Researcher: A lone tryptophan stands out at this site on a DUF4157 domain-containing protein from Rhodobacterales. The target sequence is: MRLALVLLALTSVAACTRPLTPAEMALVAPLHGPTLDTAAARITRAPGVGLFPITFDARPRTTCRERIVPPMTGRITAPTAGIVLFNRLFVSTPAHLPDYAAPFGPDQRLDLPAAMFLVHELTHVWQWQNRDLTGYHPARAFGEQVAMDDPYLFDANTSAPFLSHGYEVQASLVEEYLCCASLDPNGARTDRLKQLLREVMPVAEPEAFARPVWVPHEDDLPNICN

The starting nanobody, numbered sequentially along its chain, is: EVQLVESGGGVVQPGGSLRLSCAASGFNIGLSNMYWYRQAAGIERELIASIRNDGTIDYVKSVKGRFTISRDNSENTMYLQMNSLRAEDTGLYYCAKGPVYFFGGLLISRPDPDYWGQGTLVTVSS

Backbone model:
């Protein structure tokens, strides 16, 4: 009876779990490169993830991340889409996609916010895999979350060393480079982010991110990464 | 810009079938909450079928078992297969979308539609 229950539990977890797709591996390869073992990464649908909402004040529209979505005002409360433990990304049921990097529609556009989400979360996997460098531990990352009003708020023009930032800001900087390289490859911020990230990972030149993309808000795209 | 264009409406006899299409542009249908509404004369629009970004499908009782909602993400198109049509199914059929997008580790989702199609007319008469 106990062995059968253990086997049933293992098969249930396996049914909710998948490796990265080829498109998802191709998305992160020009960012983390060989510093991320993508074959070890897993994505698991976990309905309980959405039970941990965060609340924050609307942020200044100074980053690529903020400017590609409709403007927000006041205080925002929303469920987290994912939590990373070690090599595994747990995603809420509404946030789970079979492929975050698959192009869609007749124009074959990359969903840039979804790609940025995956890159952000896989940077936490990268922090774990490179913990001798980053000092990453789940308890330390959780302590950061509870100690800060908004651990995702960052200065997109920072000149501080990459590793001096908190774990959520580190992940936000990587997704900001994806956003900037995709939408403003010649922008000054794009070049600064490239140099900053190259302290710790072999990010490619912005030309590697030339492809059609989709964003929810198109009104603020010119010079989005000056 | 976001656009939703319905097609496939027409005149059918009771017991007949129609397949409606909703061609979407300006957003990713696979990461959206998508809806079919219908409006009979003199009545408010009613939600009849939904497919959420996570693939969850719901129907109102009056169409369950007769209508099938689906989508093709590669064509960015939603469908409504309508079988065993009845006179009371006559009306203007709309597709609609609810906003869903990723944002800084969050999923922003709003249940109310923010964009609507123009509608396609379905007439069920003998």
């Amino acid at each position: 009876m106990r062995l059968a229950l253990v086997l049933l539990a293992l098969t249930s977890v396996a049914a909710c779990t998948r490796p990265l797709t080829p498109a998802e591996m191709a998305l992160v390869a020009p960012l983390h490169g060989p510093t991320l073992d993508t074959a070890a990464a897993r994505i698991t649908r976990a309905p309980g993830v959405g039970l941990f909402p965060i609340t924050f004040d609307a942020r200044p529209r100074t980053t690529c991340r903020e400017r590609i979505v409709p403007p927000m005002t006041g205080r925002i409360t929303a469920p987290t889409a994912g939590i990373v433990l070690f090599n595994r990304l747990f995603v809420s049921t509404p946030a789970h996609l079979p492929d975050y990097a698959a192009p869609f529609g007749p124009d074959q556009r990359l969903d840039l916010p979804a790609a940025m989400f995956l890159v952000h979360e896989l940077t936490h996997v990268w922090q774990w895999q490179n913990r001798d460098l980053t000092g990453y531990h789940p308890a330390r990352a959780f302590g950061e979350q509870v100690a800060m009003d908004d651990p995702y708020l960052f200065d997109a023009n920072t000149s501080a060393p990459f590793l001096s930032h908190g774990y959520e800001v580190q992940a936000s900087l990587v997704e900001e480079y994806l956003c900037c390289a995709s939408l403003d490859p010649n922008g000054a911020r794009t070049d600064r982010l490239k140099q900053l990230l190259r302290e710790v990972m072999p990010v490619a030149e912005p030309e590697a991110f030339a492809r059609p993309v989709w964003v929810p808000h198109e009104d603020d795209l010119p010079n989005i990464c000056n | 810009e976001v656009q939703l264009v319905e097609s496939g409406g027409g005149v059918v006899q009771p017991g007949g079938s129609l397949r409606l299409s909703c061609a979407a542009s300006g957003f990713n249908i696979g990461l959206s909450n998508m809806y079919w509404y219908r409006q009979a004369a003199g009545i408010e629009r009613e939600l009849i079928a939904s497919i959420r970004n996570d693939g969850t499908i719901d129907y109102v009782k009056s169409v369950k078992g007769r209508f099938t909602i689906s989508r093709d993400n590669s064509e960015n198109t939603m469908y409504l297969q309508m079988n065993s049509l009845r006179a009371e199914d006559t009306g203007l059929y709309y597709c609609a979308k609810g906003p869903v997008y990723f944002f800084g580790g969050l999923l922003i989702s709003r249940p109310d539609p923010d964009y609507w199609g123009q509608g396609t007319l379905v007439t069920v008469s003998s």

Modeller: Its CDR3 supplies most of the interface. All structures and binding effects here are computed estimates, untested by experiment.

Researcher: Classify Y101N with F102I, in CDR3: enhancing, neutral, or detrimental for affinity?

Modeller: Predicted to be strongly detrimental. Y101 originally lies against target V69, P70, M72 and P216, while F102 sits among hydrophobic target residues including A95, L97, A114 and F117. The new design cannot be placed reliably, so its contacts are unknown. Smaller side chains probably cover these surfaces poorly. The start remains the running best.

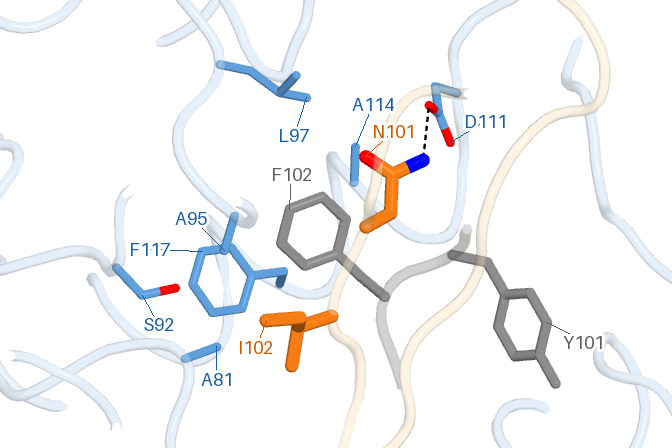
F102I and Y101N, with old side chains gray, new ones orange, and target residues including L97 and F117 blue. Here and below, any dashes link polar atoms that lie close in one sampled model; the description keeps to bonds found in a majority of the models.

Researcher: How do F103Y and D112E change affinity?

Modeller: They are predicted to raise it. The ring at 103 still meets target F56, R65, E66, V69 and M72, and tyrosine adds hydrogen bonds to target R59 and E66. Its hydroxyl plausibly suits this partly charged pocket. Binder position 112 makes no lasting contact either way, though its contribution isn't isolated. Both changes carry forward.

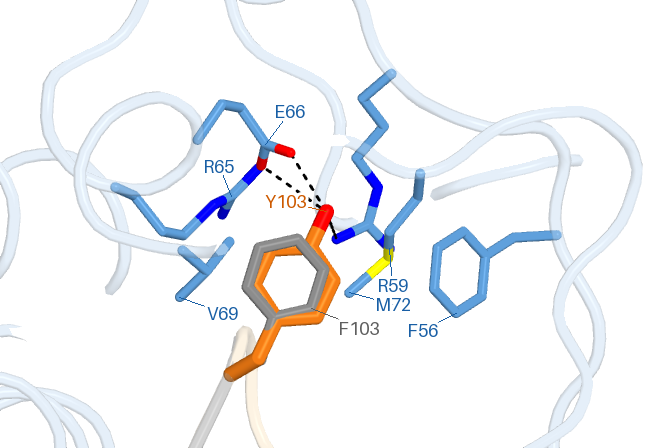
F103Y among target F56, R59, R65 and E66.

Researcher: Rate G26I with Y101R: helps, hurts, or neutral?

Modeller: Hurts greatly, by prediction. In CDR1, I26 turns a glancing contact with target W214 into a backbone hydrogen bond. R101 keeps target P70 and P216 but loses V69, and binder F102 loses target L97. Arginine may be a poor substitute for a ring on this nonpolar patch. Neither change stays.

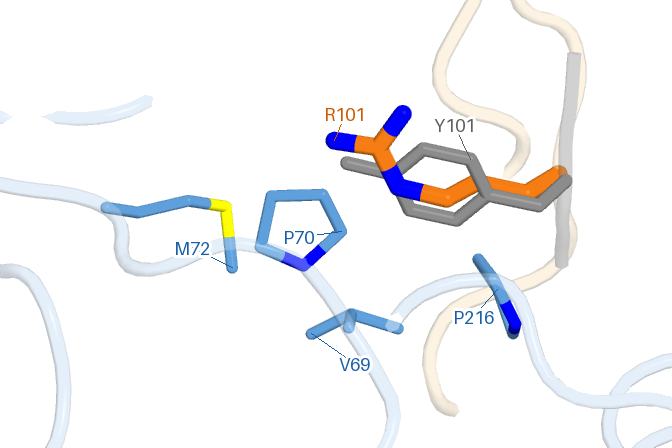
Y101R beside target V69, P70, M72 and P216.

Researcher: How would you classify G104D with G105N, in CDR3?

Modeller: About neutral in the model. Where glycine only brushed the target, D104 forms salt bridges with its R59 and R65. N105 keeps the backbone bond to target A81 and adds a hydrogen bond to Y152. Repulsion between D104 and target E175 may offset these gains. The running best stands.

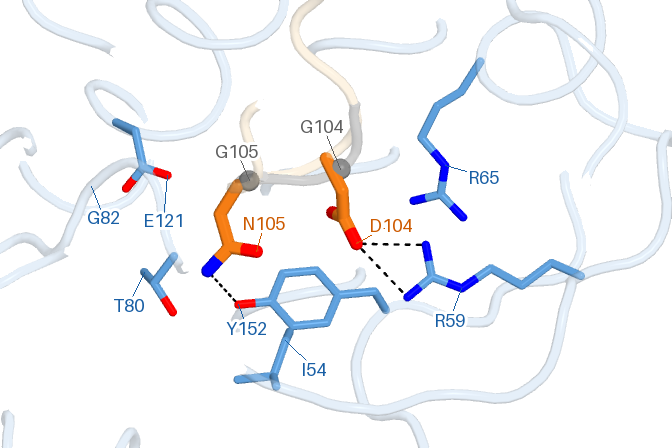
G104D and G105N near target R59, R65 and Y152.

Researcher: What do D54A and L107Y do to affinity?

Modeller: They are expected to lower it. Position 54, in CDR2, still touches target P94. Y107 keeps leucine's contacts with target P94 and A95 and adds A81. These contacts don't explain the decline, and both changes are dropped.

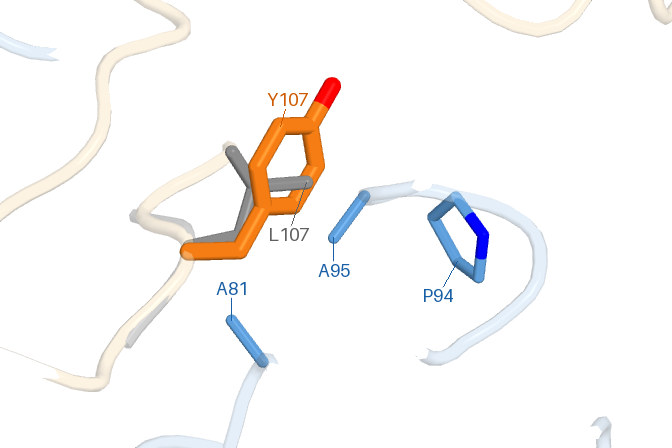
L107Y beside target A81, P94 and A95.

Researcher: Does R110W help, hurt, or neither?

Modeller: It hurts predicted binding, so arginine stays. R110, in CDR3, grazes target M72, whereas tryptophan finds no stable partner. Trading a charge for an unpartnered hydrophobic ring may be the cost.

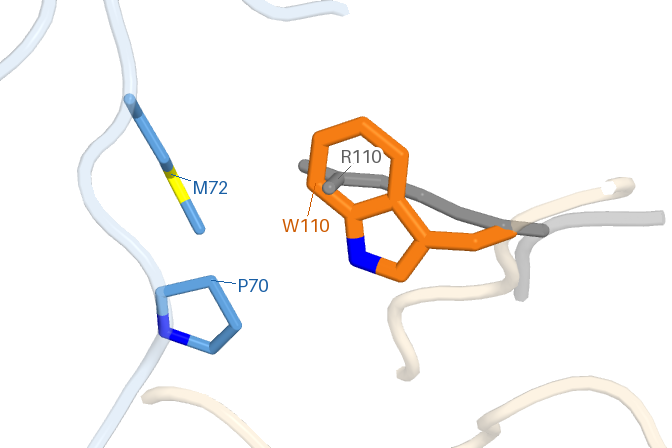
R110W near target P70 and M72.

Researcher: Classify F27L with L106R.

Modeller: Roughly neutral, as modelled. CDR1 position 27 only skims the target before and after. R106 retains leucine's contacts with target I54, F56 and A78, perhaps through its hydrocarbon stem, but approaches positively charged target R59, which loses its bond to binder Y103. Neither change is kept.

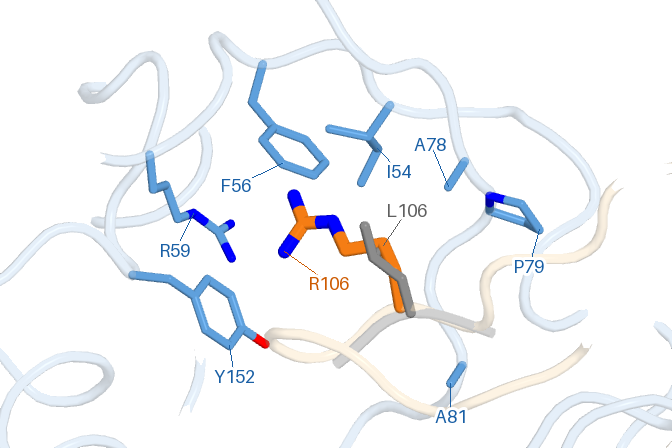
L106R among target I54, F56, R59 and A78.

Researcher: How does affinity respond to I29R and G30K, in CDR1?

Modeller: It rises in the prediction. G30 had no consistent contact, while K30 rests against target L97 and P98, although binder F102 loses L97. Lysine's long chain probably adds nonpolar contact with this loop. Position 29 stays unengaged, but may still contribute. This design becomes the running best.

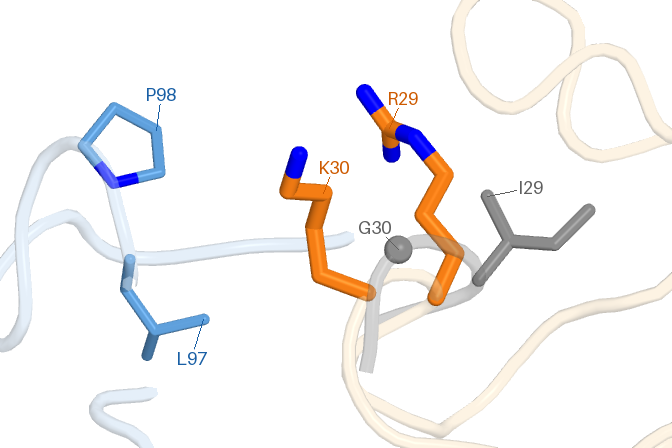
I29R and G30K with target L97 and P98.

Researcher: Rate K30W.

Modeller: Predicted to help. Tryptophan touches the same target L97 and P98, and its broad ring likely covers them better. Binder F102 regains target L97, while binder L107 loses a backbone bond to target P79. As the only change, W30 earns the credit, and it carries forward.

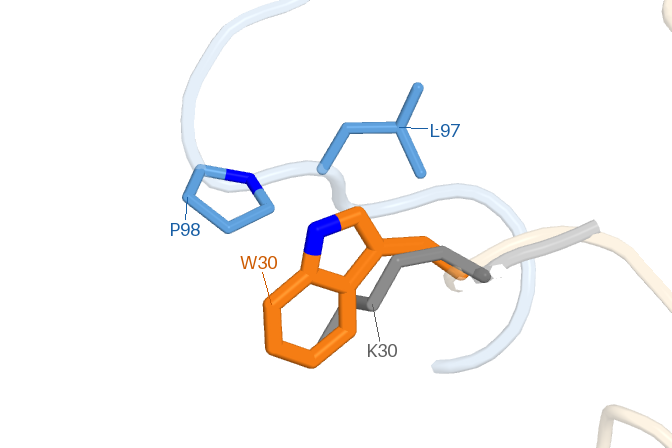
K30W beside target L97 and P98.

Researcher: Is N28Y with W30I enhancing, neutral, or detrimental?

Modeller: Severely detrimental to modelled affinity. N28 touches target F104 and hydrogen-bonds to D111. Tyrosine keeps F104 and reaches target W214, but forfeits that bond. I30 makes only faint contacts in place of tryptophan's packing, and binder N53 loses its bond to the backbone of target P94. Either change could be responsible, and neither stays.

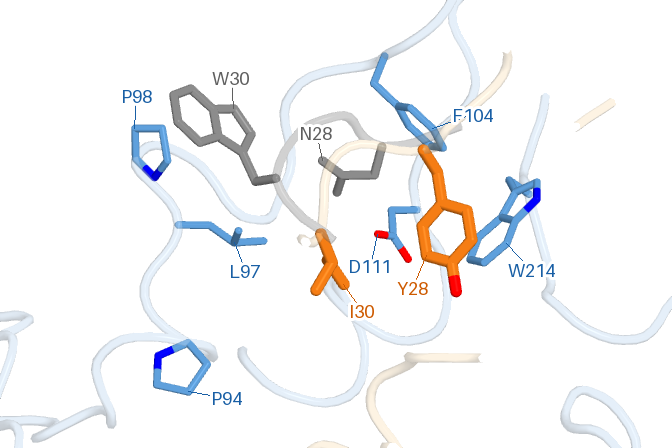
N28Y and W30I near target L97, F104, D111 and W214.

Researcher: How do N28R and R29I affect affinity?

Modeller: They lower the computed affinity. R28 replaces the hydrogen bond to target D111 with a salt bridge, and position 29 still has no partner. However, binder W30, L31 and N53 lose their holds on target P98, L97 and P94, respectively. The longer arginine may displace its neighbours. The running best is unchanged.

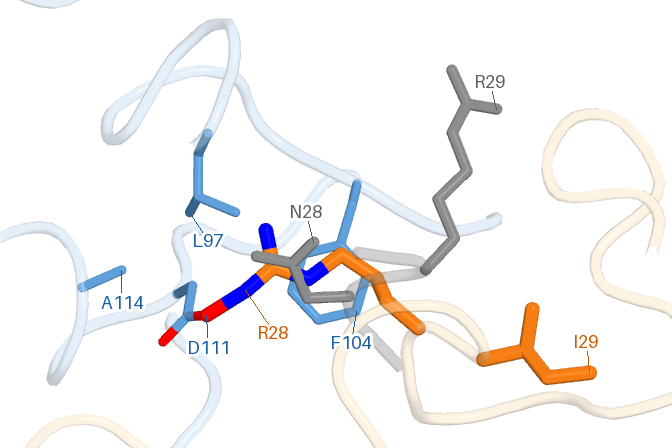
N28R and R29I with target L97, F104 and D111.

Researcher: What is your rating for N28Y with W30K?

Modeller: Expected to hurt. Y28 loses the bond to target D111 and scarcely reaches F104, while K30 comes away from target L97 and P98. Lysine already trailed tryptophan here, so tyrosine's share is uncertain. Both are discarded.

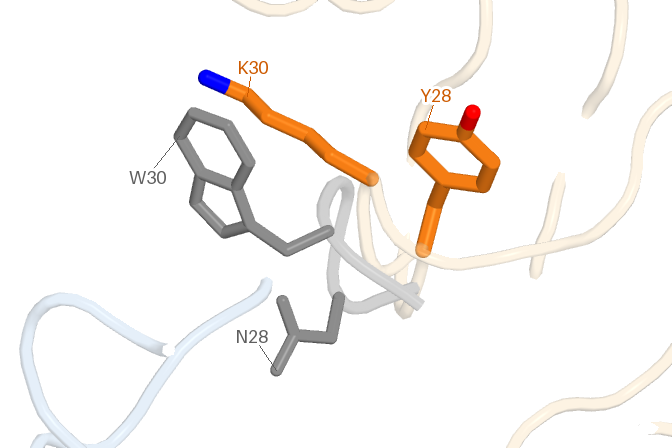
N28Y and W30K, with the old binder overlaid on the new pose and no target residue near enough to draw.

Researcher: Classify N28R with D54L.

Modeller: Strongly detrimental, by prediction. R28 again forms a salt bridge with target D111, and shifts from target F104 to L97. L54 touches target P94 as aspartate did. Binder W30 again loses target P98, and binder N53 its hydrogen bond, suggesting that the salt bridge cannot repay a disturbed fit. D54L may add to the cost. Neither carries forward.

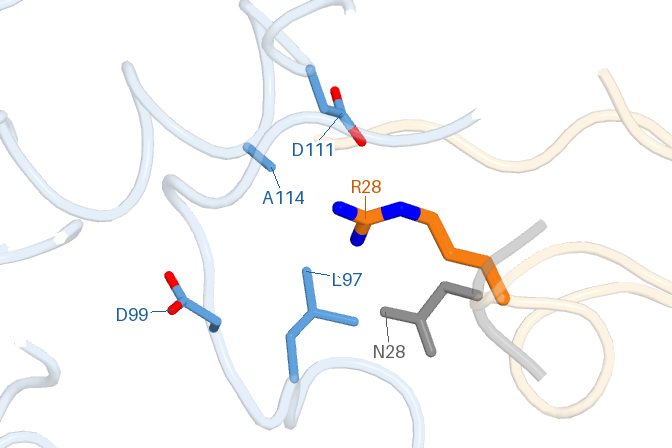
N28R near target L97, D99 and D111, with the old binder overlaid on the new pose.

Researcher: How do Y101F and L106H change affinity?

Modeller: They are predicted to leave it about the same. F101 keeps target V69, P70 and P216 and swaps W214 for M72, suggesting the hydroxyl is dispensable. H106 loses target I54 but hydrogen-bonds to the target backbone at A78 and P79, possibly an even trade. The running best holds.

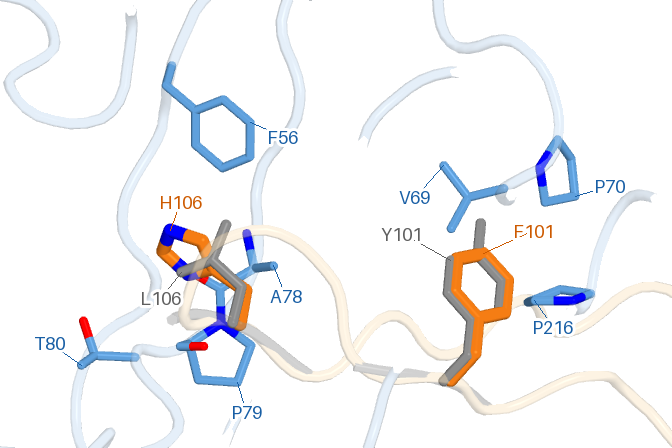
Y101F and L106H among target F56, V69, P70, A78 and P79.

Researcher: Which design is best overall?

Modeller: The one carrying I29R, G30W, F103Y and D112E, predicted to bind far better than the start: EVQLVESGGGVVQPGGSLRLSCAASGFNRWLSNMYWYRQAAGIERELIASIRNDGTIDYVKSVKGRFTISRDNSENTMYLQMNSLRAEDTGLYYCAKGPVYFYGGLLISRPEPDYWGQGTLVTVSS

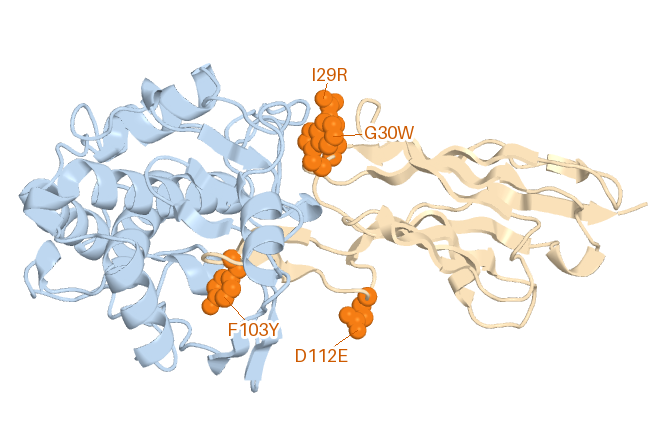
The final complex, with target pale blue, binder pale orange, and side chains that differ from the start as orange spheres.

Researcher: What does this target want from a binder?

Modeller: The predictions favor three aromatic residues in CDR3: tyrosine or phenylalanine at 101, phenylalanine at 102 for the hydrophobic pocket, and tyrosine at 103 to reach target R59 and E66. Leucines at 106 and 107 add packing, with 106 appearing tolerant of substitution. In CDR1, they favor tryptophan at 30 against target L97 and P98, and a compact asparagine at 28 facing target D111.

They disfavor tryptophan at 110 and, on the evidence of paired changes, bulky residues at 28, nonpolar replacements for binder D54, and loss of the rings at 101 and 102. Extra salt bridges alone do not ensure better predicted binding.